Target, a toxin from Gammaproteobacteria: MSNYRLSPLAEEDLFKIISTTIESWGSAQAKVYAQTIDSALLKLAQYPDFGRERSDVYNGARSFPVEKHIVFYQVSDNGIDVARILHQRMDLSKHF

Starting nanobody (VHH): QVQLVESGGALVQPGGSLRLSCAASGFDFYLLSMRWYRQAPGKEREWVAAIITIIGRTTYEDSVKGRFTISRDDARNTVYLQMNSLKPEDTAVYYCAALVVTRNPRTGRVELKEHWGQGTQVTVSS

Computed backbone of the complex, before any changes:
Amino acid sequence: MSNYRLSPLAEEDLFKIISTTIESWGSAQAKVYAQTIDSALLKLAQYPDFGRERSDVYNGARSFPVEKHIVFYQVSDNGIDVARILHQRMDLSKHF
Amino acid sequence: QVQLVESGGALVQPGGSLRLSCAASGFDFYLLSMRWYRQAPGKEREWVAAIITIIGRTTYEDSVKGRFTISRDDARNTVYLQMNSLKPEDTAVYYCAALVVTRNPRTGRVELKEHWGQGTQVTVSS
Repeated sequence: MSNYRLSPLAEEDLFKIISTTIESWGSAQAKVYAQTIDSALLKLAQYPDFGRERSDVYNGARSFPVEKHIVFYQVSDNGIDVARILHQRMDLSKHF
Repeated sequence: QVQLVESGGALVQPGGSLRLSCAASGFDFYLLSMRWYRQAPGKEREWVAAIITIIGRTTYEDSVKGRFTISRDDARNTVYLQMNSLKPEDTAVYYCAALVVTRNPRTGRVELKEHWGQGTQVTVSS
């Protein structure tokens, strides 16, 4: 079964996103947003080619937008390995 | 302040089973993740299993996959580790750790905090 794995940095990214959403919008909205991200990652694990090739970021990288964030990942044997989940307006040079 | 209490550690024979629990309690917190670690005598603490509680995603260290199962009681902020087919190598103190969001009631600001339990001893021996 295809699945996704979060790198330590991607897991930190996810928890910061949830924390920020709780602070701004409350825990109910944070749950919805986290579930939206989870569903998108599961879909990418099933269809790894959905994301754009991003070898400009690192060799083998792909990206896929989810709401206000962009998922950066690579294809793995059983799905995807998620490298980062960054806000769509972040400067990539500071995070890779 | 969030407190974690582990329970369920015991002496068990090889091939046996145990169920550990970790209960989180405190004021005005939101549980993001709960994790189990273990530390065998003379070794460094190692990660065993985790759950991202908001989405129910579970992950396991390779040596315990298929034998250990992490689950959550959503109503009680309690996480369980069901350990089956226990081996002497599983002997360790088992710790739970939680990542939580807490809100300062005076300012409304949030903080991410990691909390650790005191540990519970699991011994697998003939």

The site is mostly helical, with a strand contributing target Asn3 and Tyr4. The binder's CDR1 and CDR3 cover target Phe15 through Ser27, while CDR2 touches Phe15 and Ile18, the stretch from Lys31 to Asp38, and the strand. Numbering is sequential along each chain and follows no antibody scheme. All structures and binding effects here are computed, not measured.

## Variant 1

Y30Q+R57F+R109H is predicted to leave the binder holding the target far less tightly than the starting design does. Originally, binder Tyr30 rests against target Ile22 and Ser27, Arg57 hydrogen-bonds to Asn3 and Tyr4 and pairs with Asp38, and Arg109 pairs with Glu23. The variant cannot be placed reliably, and no single substitution can be blamed.

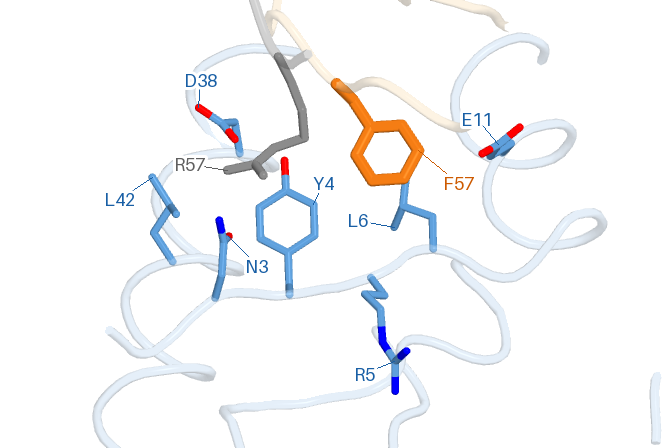
R57F, with the old side chain gray, the new one orange, and target residues including Asn3, Tyr4 and Asp38 blue. Here and below, any dashes link polar atoms that lie close in one sampled model; the discussion ignores those that don't recur across predictions.

## Variant 2

The R57S+L112P variant shows much poorer predicted binding. Binder Ser57 loses arginine's hydrogen bonds and salt bridge and only grazes target Tyr4. Pro112 scarcely reaches target Ser19, where leucine packed, and binder Val101 also loses Ser19. Either shortened side chain could be responsible.

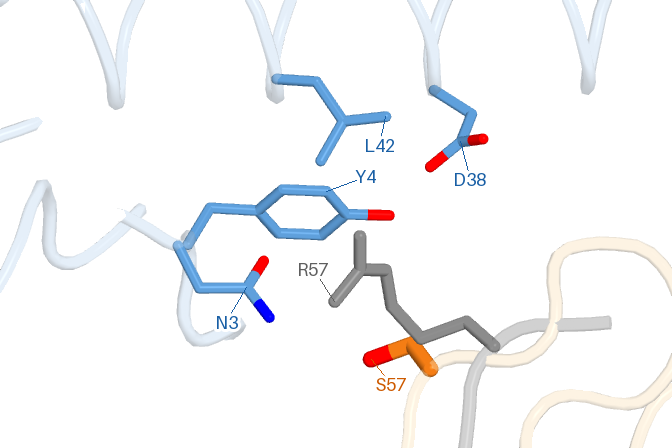
R57S beside target Asn3, Tyr4, Asp38 and Leu42.

## Variant 3

According to the structural model, R103K increases binding, and this variant becomes the current lead. Binder Arg103 in CDR3 hydrogen-bonds to the backbone of target Ile22, whereas lysine makes no lasting contact. The contacts do not explain the gain.

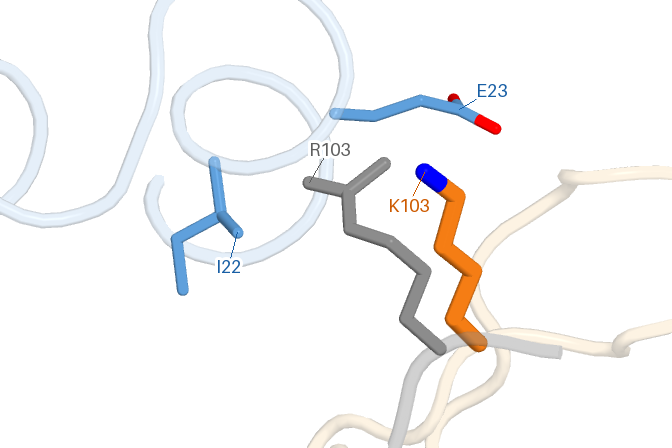
R103K near target Ile22 and Glu23.

## Variant 4

Following R57K, the target is expected to be bound far worse than by the current lead. In that lead, binder Arg57 hydrogen-bonds to target Asn3 and the Tyr4 backbone and lies against Tyr4. Lysine keeps these contacts and the positive charge, leaving the drop unexplained.

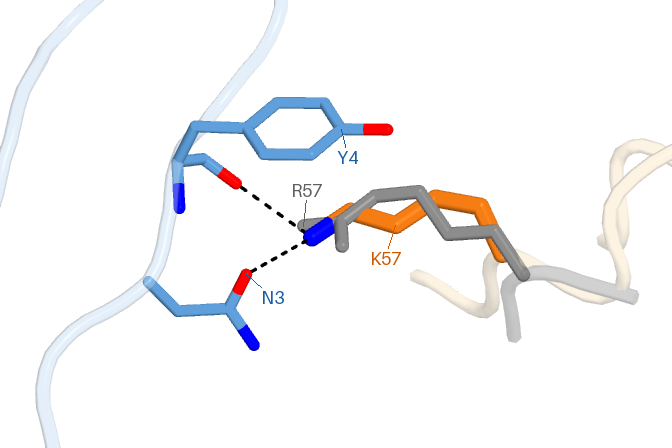
R57K beside target Asn3 and Tyr4.

## Variant 5

For I54D+V110S, the modelled interface binds far worse. In the lead, binder Ile54 sits against target Ile18, Lys31 and Ala34, while Val110 meets Glu23 through packing and a backbone hydrogen bond. The variant has no dependable pose. Placing a charge in the largely nonpolar surroundings of position 54 is a plausible cost, though its effect is not isolated.

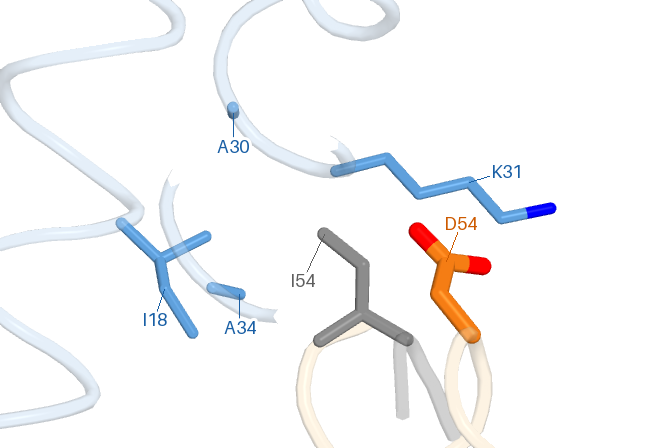
I54D overlaid on the lead's pose, near target Ile18, Lys31 and Ala34.

## Variant 6

L99P probably leaves the binder attached far less tightly, the model predicts. Binder residue 99 still touches target Phe15, but contacts shift elsewhere. Binder Ile54 loses target Ala34, Val101 loses Ile22, and Arg57 trades its Tyr4 backbone hydrogen bond for an Asp38 salt bridge. Proline may distort the base of CDR3 and so alter the whole fit.

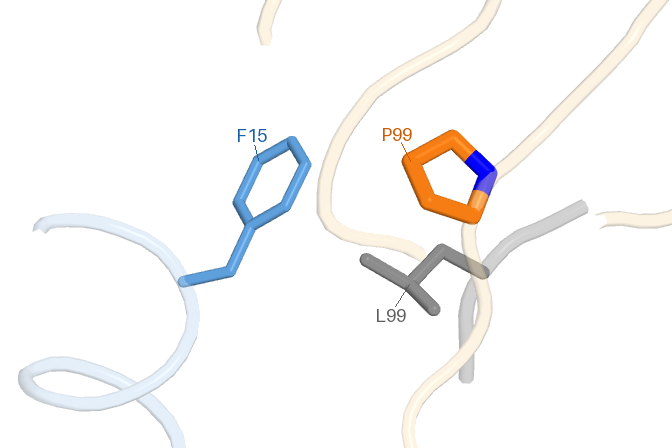
L99P beside target Phe15.

## Variant 7

The L32I+I55V variant shows far poorer computed binding. In the lead, binder Leu32 covers target Phe15 and Ile18, and Ile55 lies along Ala34, Gln35 and Asp38. No reliable arrangement emerges for the variant. Both substitutions preserve hydrophobicity, suggesting that branching or length matters at one or both positions.

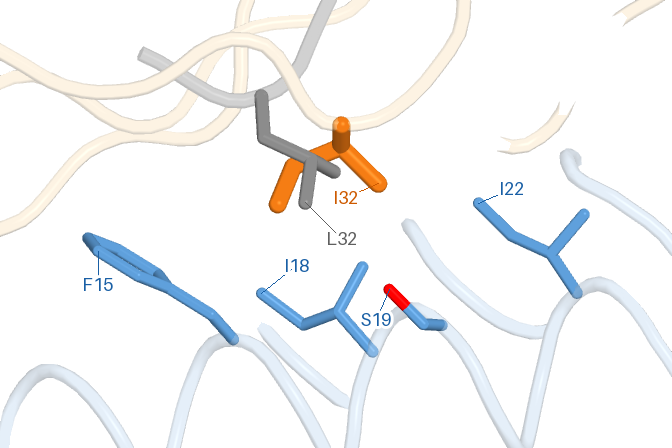
L32I among target Phe15, Ile18, Ser19 and Ile22.

## Variant 8

In the structural model, R57A sharply decreases binding. Alanine lacks the reach and hydrogen-bond donors that binder Arg57 offers target Asn3 and Tyr4. Losing that hold on the strand may explain the result, although the variant's placement is uncertain.

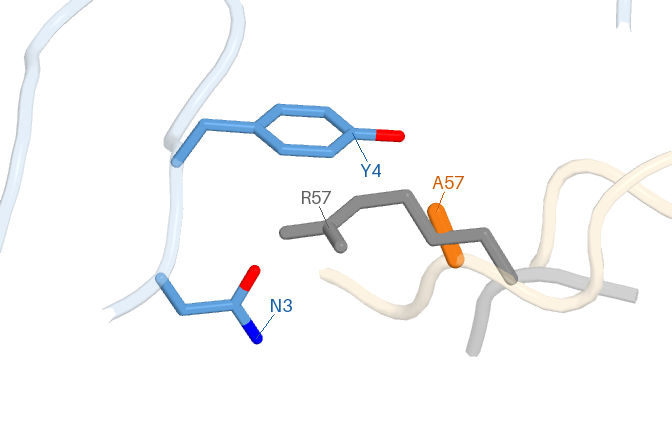
R57A beside target Asn3 and Tyr4.

## Variant 9

After I52M+I55Y, predicted binding falls far below that of the current lead. Binder Ile52 ordinarily contacts target Phe15, and Ile55 meets the helix around Ala34. Methionine is more flexible and tyrosine much bulkier, so either could disturb CDR2 packing, but there is no trustworthy pose to confirm this.

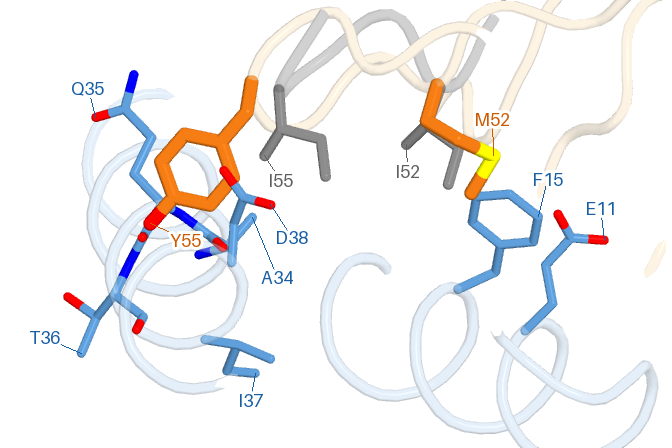
I52M+I55Y overlaid on the lead's pose, near target Glu11, Phe15, Ala34, Gln35 and Asp38.

## Variant 10

For Y30L+R57K+V110T, the interface is predicted to bind better, and all three substitutions join R103K in the current lead. Binder Leu30 keeps tyrosine's contacts with target Ile22 and Ser27 and adds Lys31. Lys57 preserves the strand contacts. Thr110 is shaped like valine but carries a hydroxyl; it still engages target Glu23 and adds hydrogen bonds to Ser19, including its backbone.

Because R57K alone fared badly, the gain plausibly comes from one or both of its companions, or from the combination.

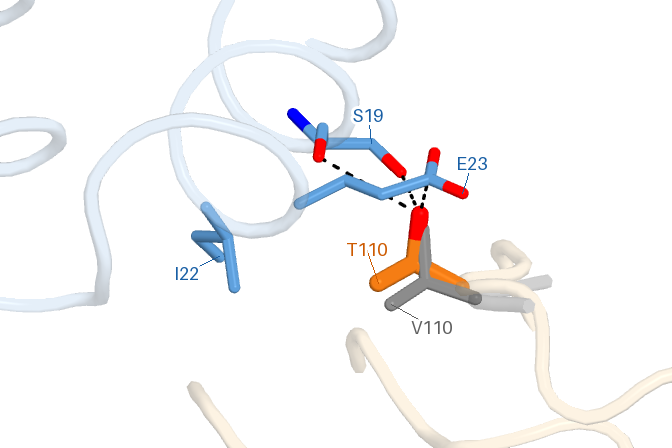
V110T beside target Ser19, Ile22 and Glu23.

## Variant 11

I52H is expected to leave the binder gripping the target far less tightly. Binder Ile52 offers a nonpolar surface to target Phe15, and histidine's flat, polar ring probably matches it poorly. The model settles on no clear pose for this variant.

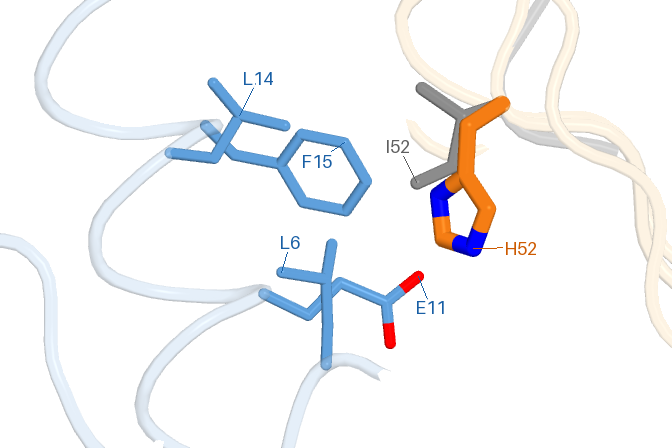
I52H overlaid on the lead's pose, near target Leu6, Glu11, Leu14 and Phe15.

## Variant 12

The I55G+K57L+R109Y variant shows much weaker predicted binding. It removes the binder side chain lying on target Ala34 and Asp38, the amine suited to bonding with Asn3 and Tyr4, and the charge paired with Glu23. The new contacts cannot be established, nor the individual costs separated.

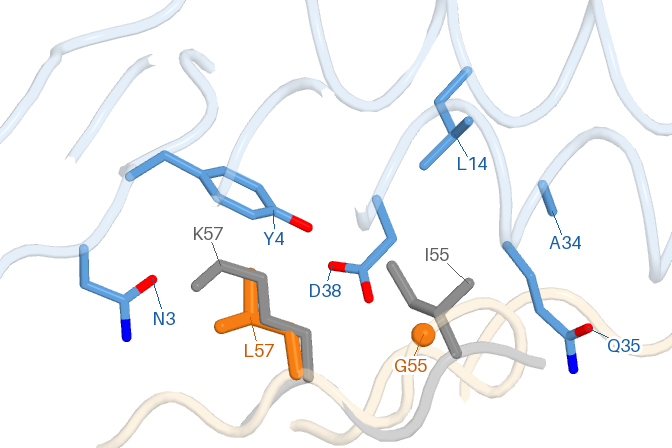
I55G+K57L overlaid on the lead's pose, near target Asn3, Tyr4, Ala34 and Asp38.

## Variant 13

According to the model, V100T leaves binding essentially unaffected, and it is not carried forward. Neither valine nor threonine at this binder CDR3 position touches the target consistently, which fits the neutral result.

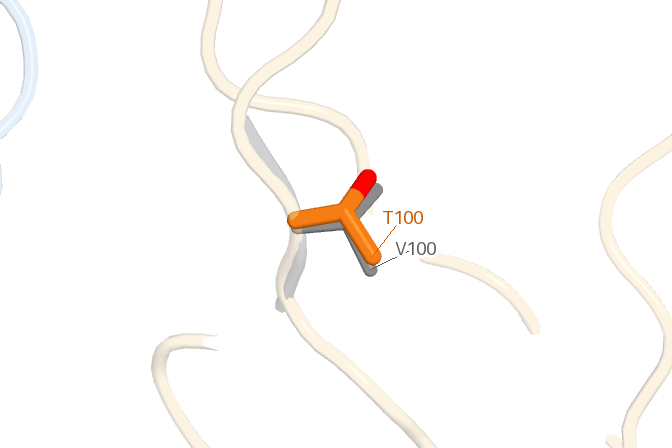
V100T, with no target residue close enough to draw.

## Variant 14

Following I54V+L112I, the target is predicted to be bound better than by the current lead, which this variant replaces. The smaller binder Val54 keeps target Lys31 and Ala34 but gives up Ile18. Ile112 touches target Phe15 and Ser19 just as leucine does, and binder Leu30 loses target Ser27. A subtler improvement in fit is possible, but the contacts do not account for the gain.

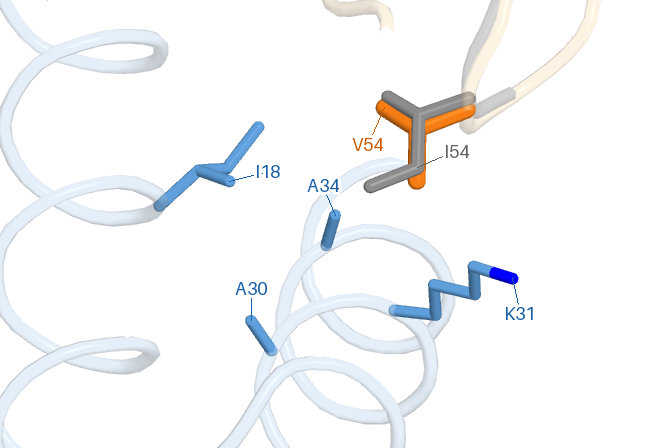
I54V among target Ile18, Ala30, Lys31 and Ala34.

## Variant 15

With R109Y, the modelled interface binds about the same, and the lead keeps arginine. Binder Tyr109 still leans on target Glu23 but cannot form the salt bridge. That charge pair therefore seems dispensable here, which hints that the other substitutions caused the loss in variant 12.

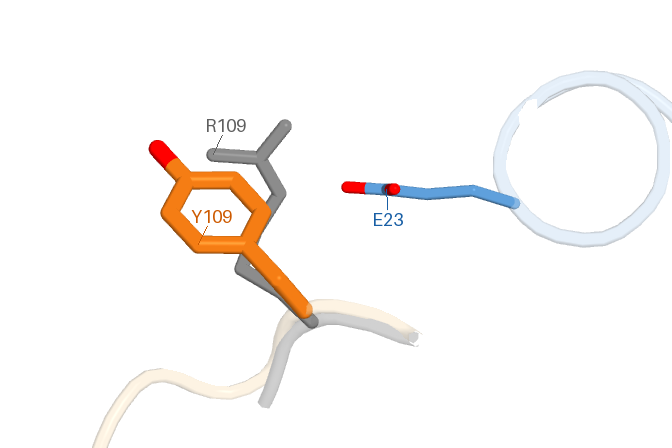
R109Y beside target Glu23.

## Variant 16

I55R is predicted to loosen binding greatly. Binder Ile55 fits against target Ala34, Gln35 and Asp38, while the arginine variant has no well-defined placement. Although Asp38 offers an opposite charge, this helix surface appears to favor compact nonpolar packing over a long, charged side chain.

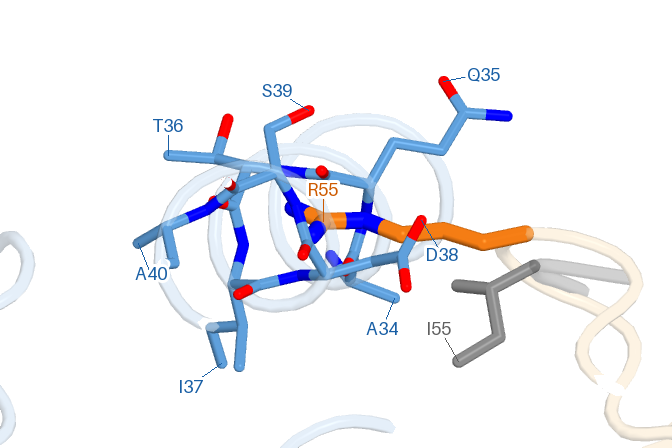
I55R overlaid on the lead's pose, along target Ala34 through Ala40.

## Variant 17

The T110I variant shows poorer computed binding. Binder Ile110 still touches target Glu23 but loses threonine's hydrogen bonds to Ser19 and Glu23 and its contact with Ile22. Binder Val101 also parts from target Ser19. This single substitution supports a role for the threonine hydroxyl, though isoleucine's extra bulk may contribute.

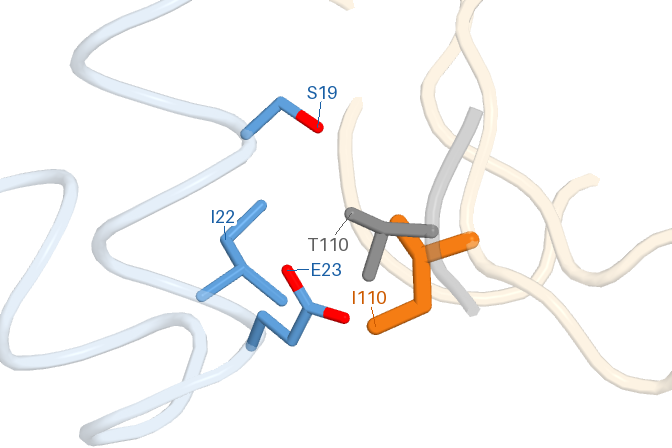
T110I beside target Ser19, Ile22 and Glu23.

## Variant 18

In the structural model, L30N+L99D decreases binding. Binder Asn30 keeps target Ile22, loses Lys31 and gains a hydrogen bond to Ser27. Asp99 only brushes target Phe15, as might be expected when a carboxylate replaces leucine against an aromatic ring. Binder Phe29 also loses target Ile22, and binder Arg35 loses its salt bridge to Glu11. Either substitution could contribute.

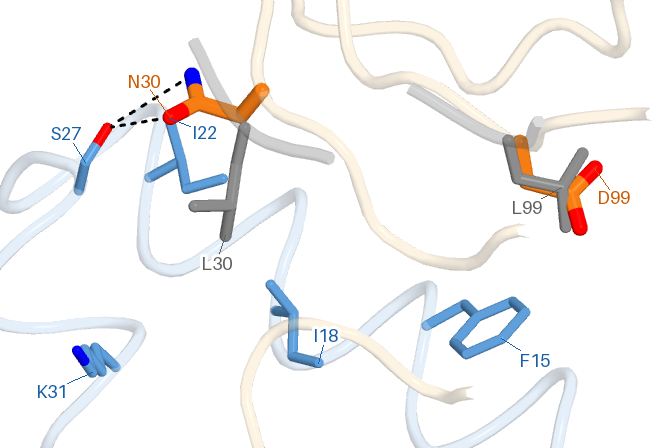
L30N+L99D near target Phe15, Ile18, Ile22, Ser27 and Lys31.

## Final design and target preferences

The best design is variant 14, which carries Y30L+I54V+R57K+R103K+V110T+L112I. It is predicted to bind far better than the start, with a confidently modelled interface.

Final sequence: QVQLVESGGALVQPGGSLRLSCAASGFDFLLLSMRWYRQAPGKEREWVAAIITVIGKTTYEDSVKGRFTISRDDARNTVYLQMNSLKPEDTAVYYCAALVVTKNPRTGRTEIKEHWGQGTQVTVSS

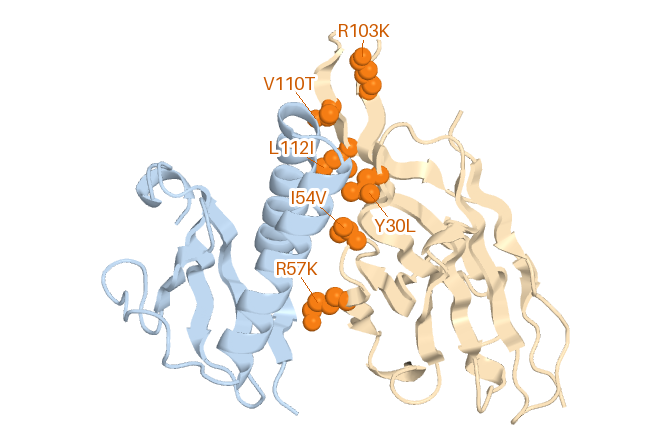
The final complex, with the target pale blue, the binder pale orange, and side chains that differ from the start as orange spheres.

The predictions favor an aliphatic cluster around target Phe15, supplied by binder Leu32, Ile52, Leu99 and Ile112. Binder Phe29, Leu30 and Val101 extend the nonpolar cover to target Ile22, while the compact, branched Val54 and Ile55 fit the helix around target Ala34.

Polar contacts flank this core. Binder position 110 favors threonine, which hydrogen-bonds to target Ser19 and Glu23. Position 57 appears to need a long hydrogen-bond donor for target Asn3 and Tyr4, with lysine succeeding only alongside Y30L+V110T. Binder Arg35 pairs with target Glu11 but is never varied. Lysine is preferred to arginine at binder position 103 for unclear reasons, while 100 tolerates threonine and 109 tyrosine.

The predictions argue against histidine at binder position 52, arginine at 55, alanine at 57, proline at 99 and isoleucine at 110. Combined substitutions also cast doubt on aspartate at 54 or 99. Even conservative exchanges within the nonpolar core can move predicted binding in either direction, so each deserves checking in the design that will carry it.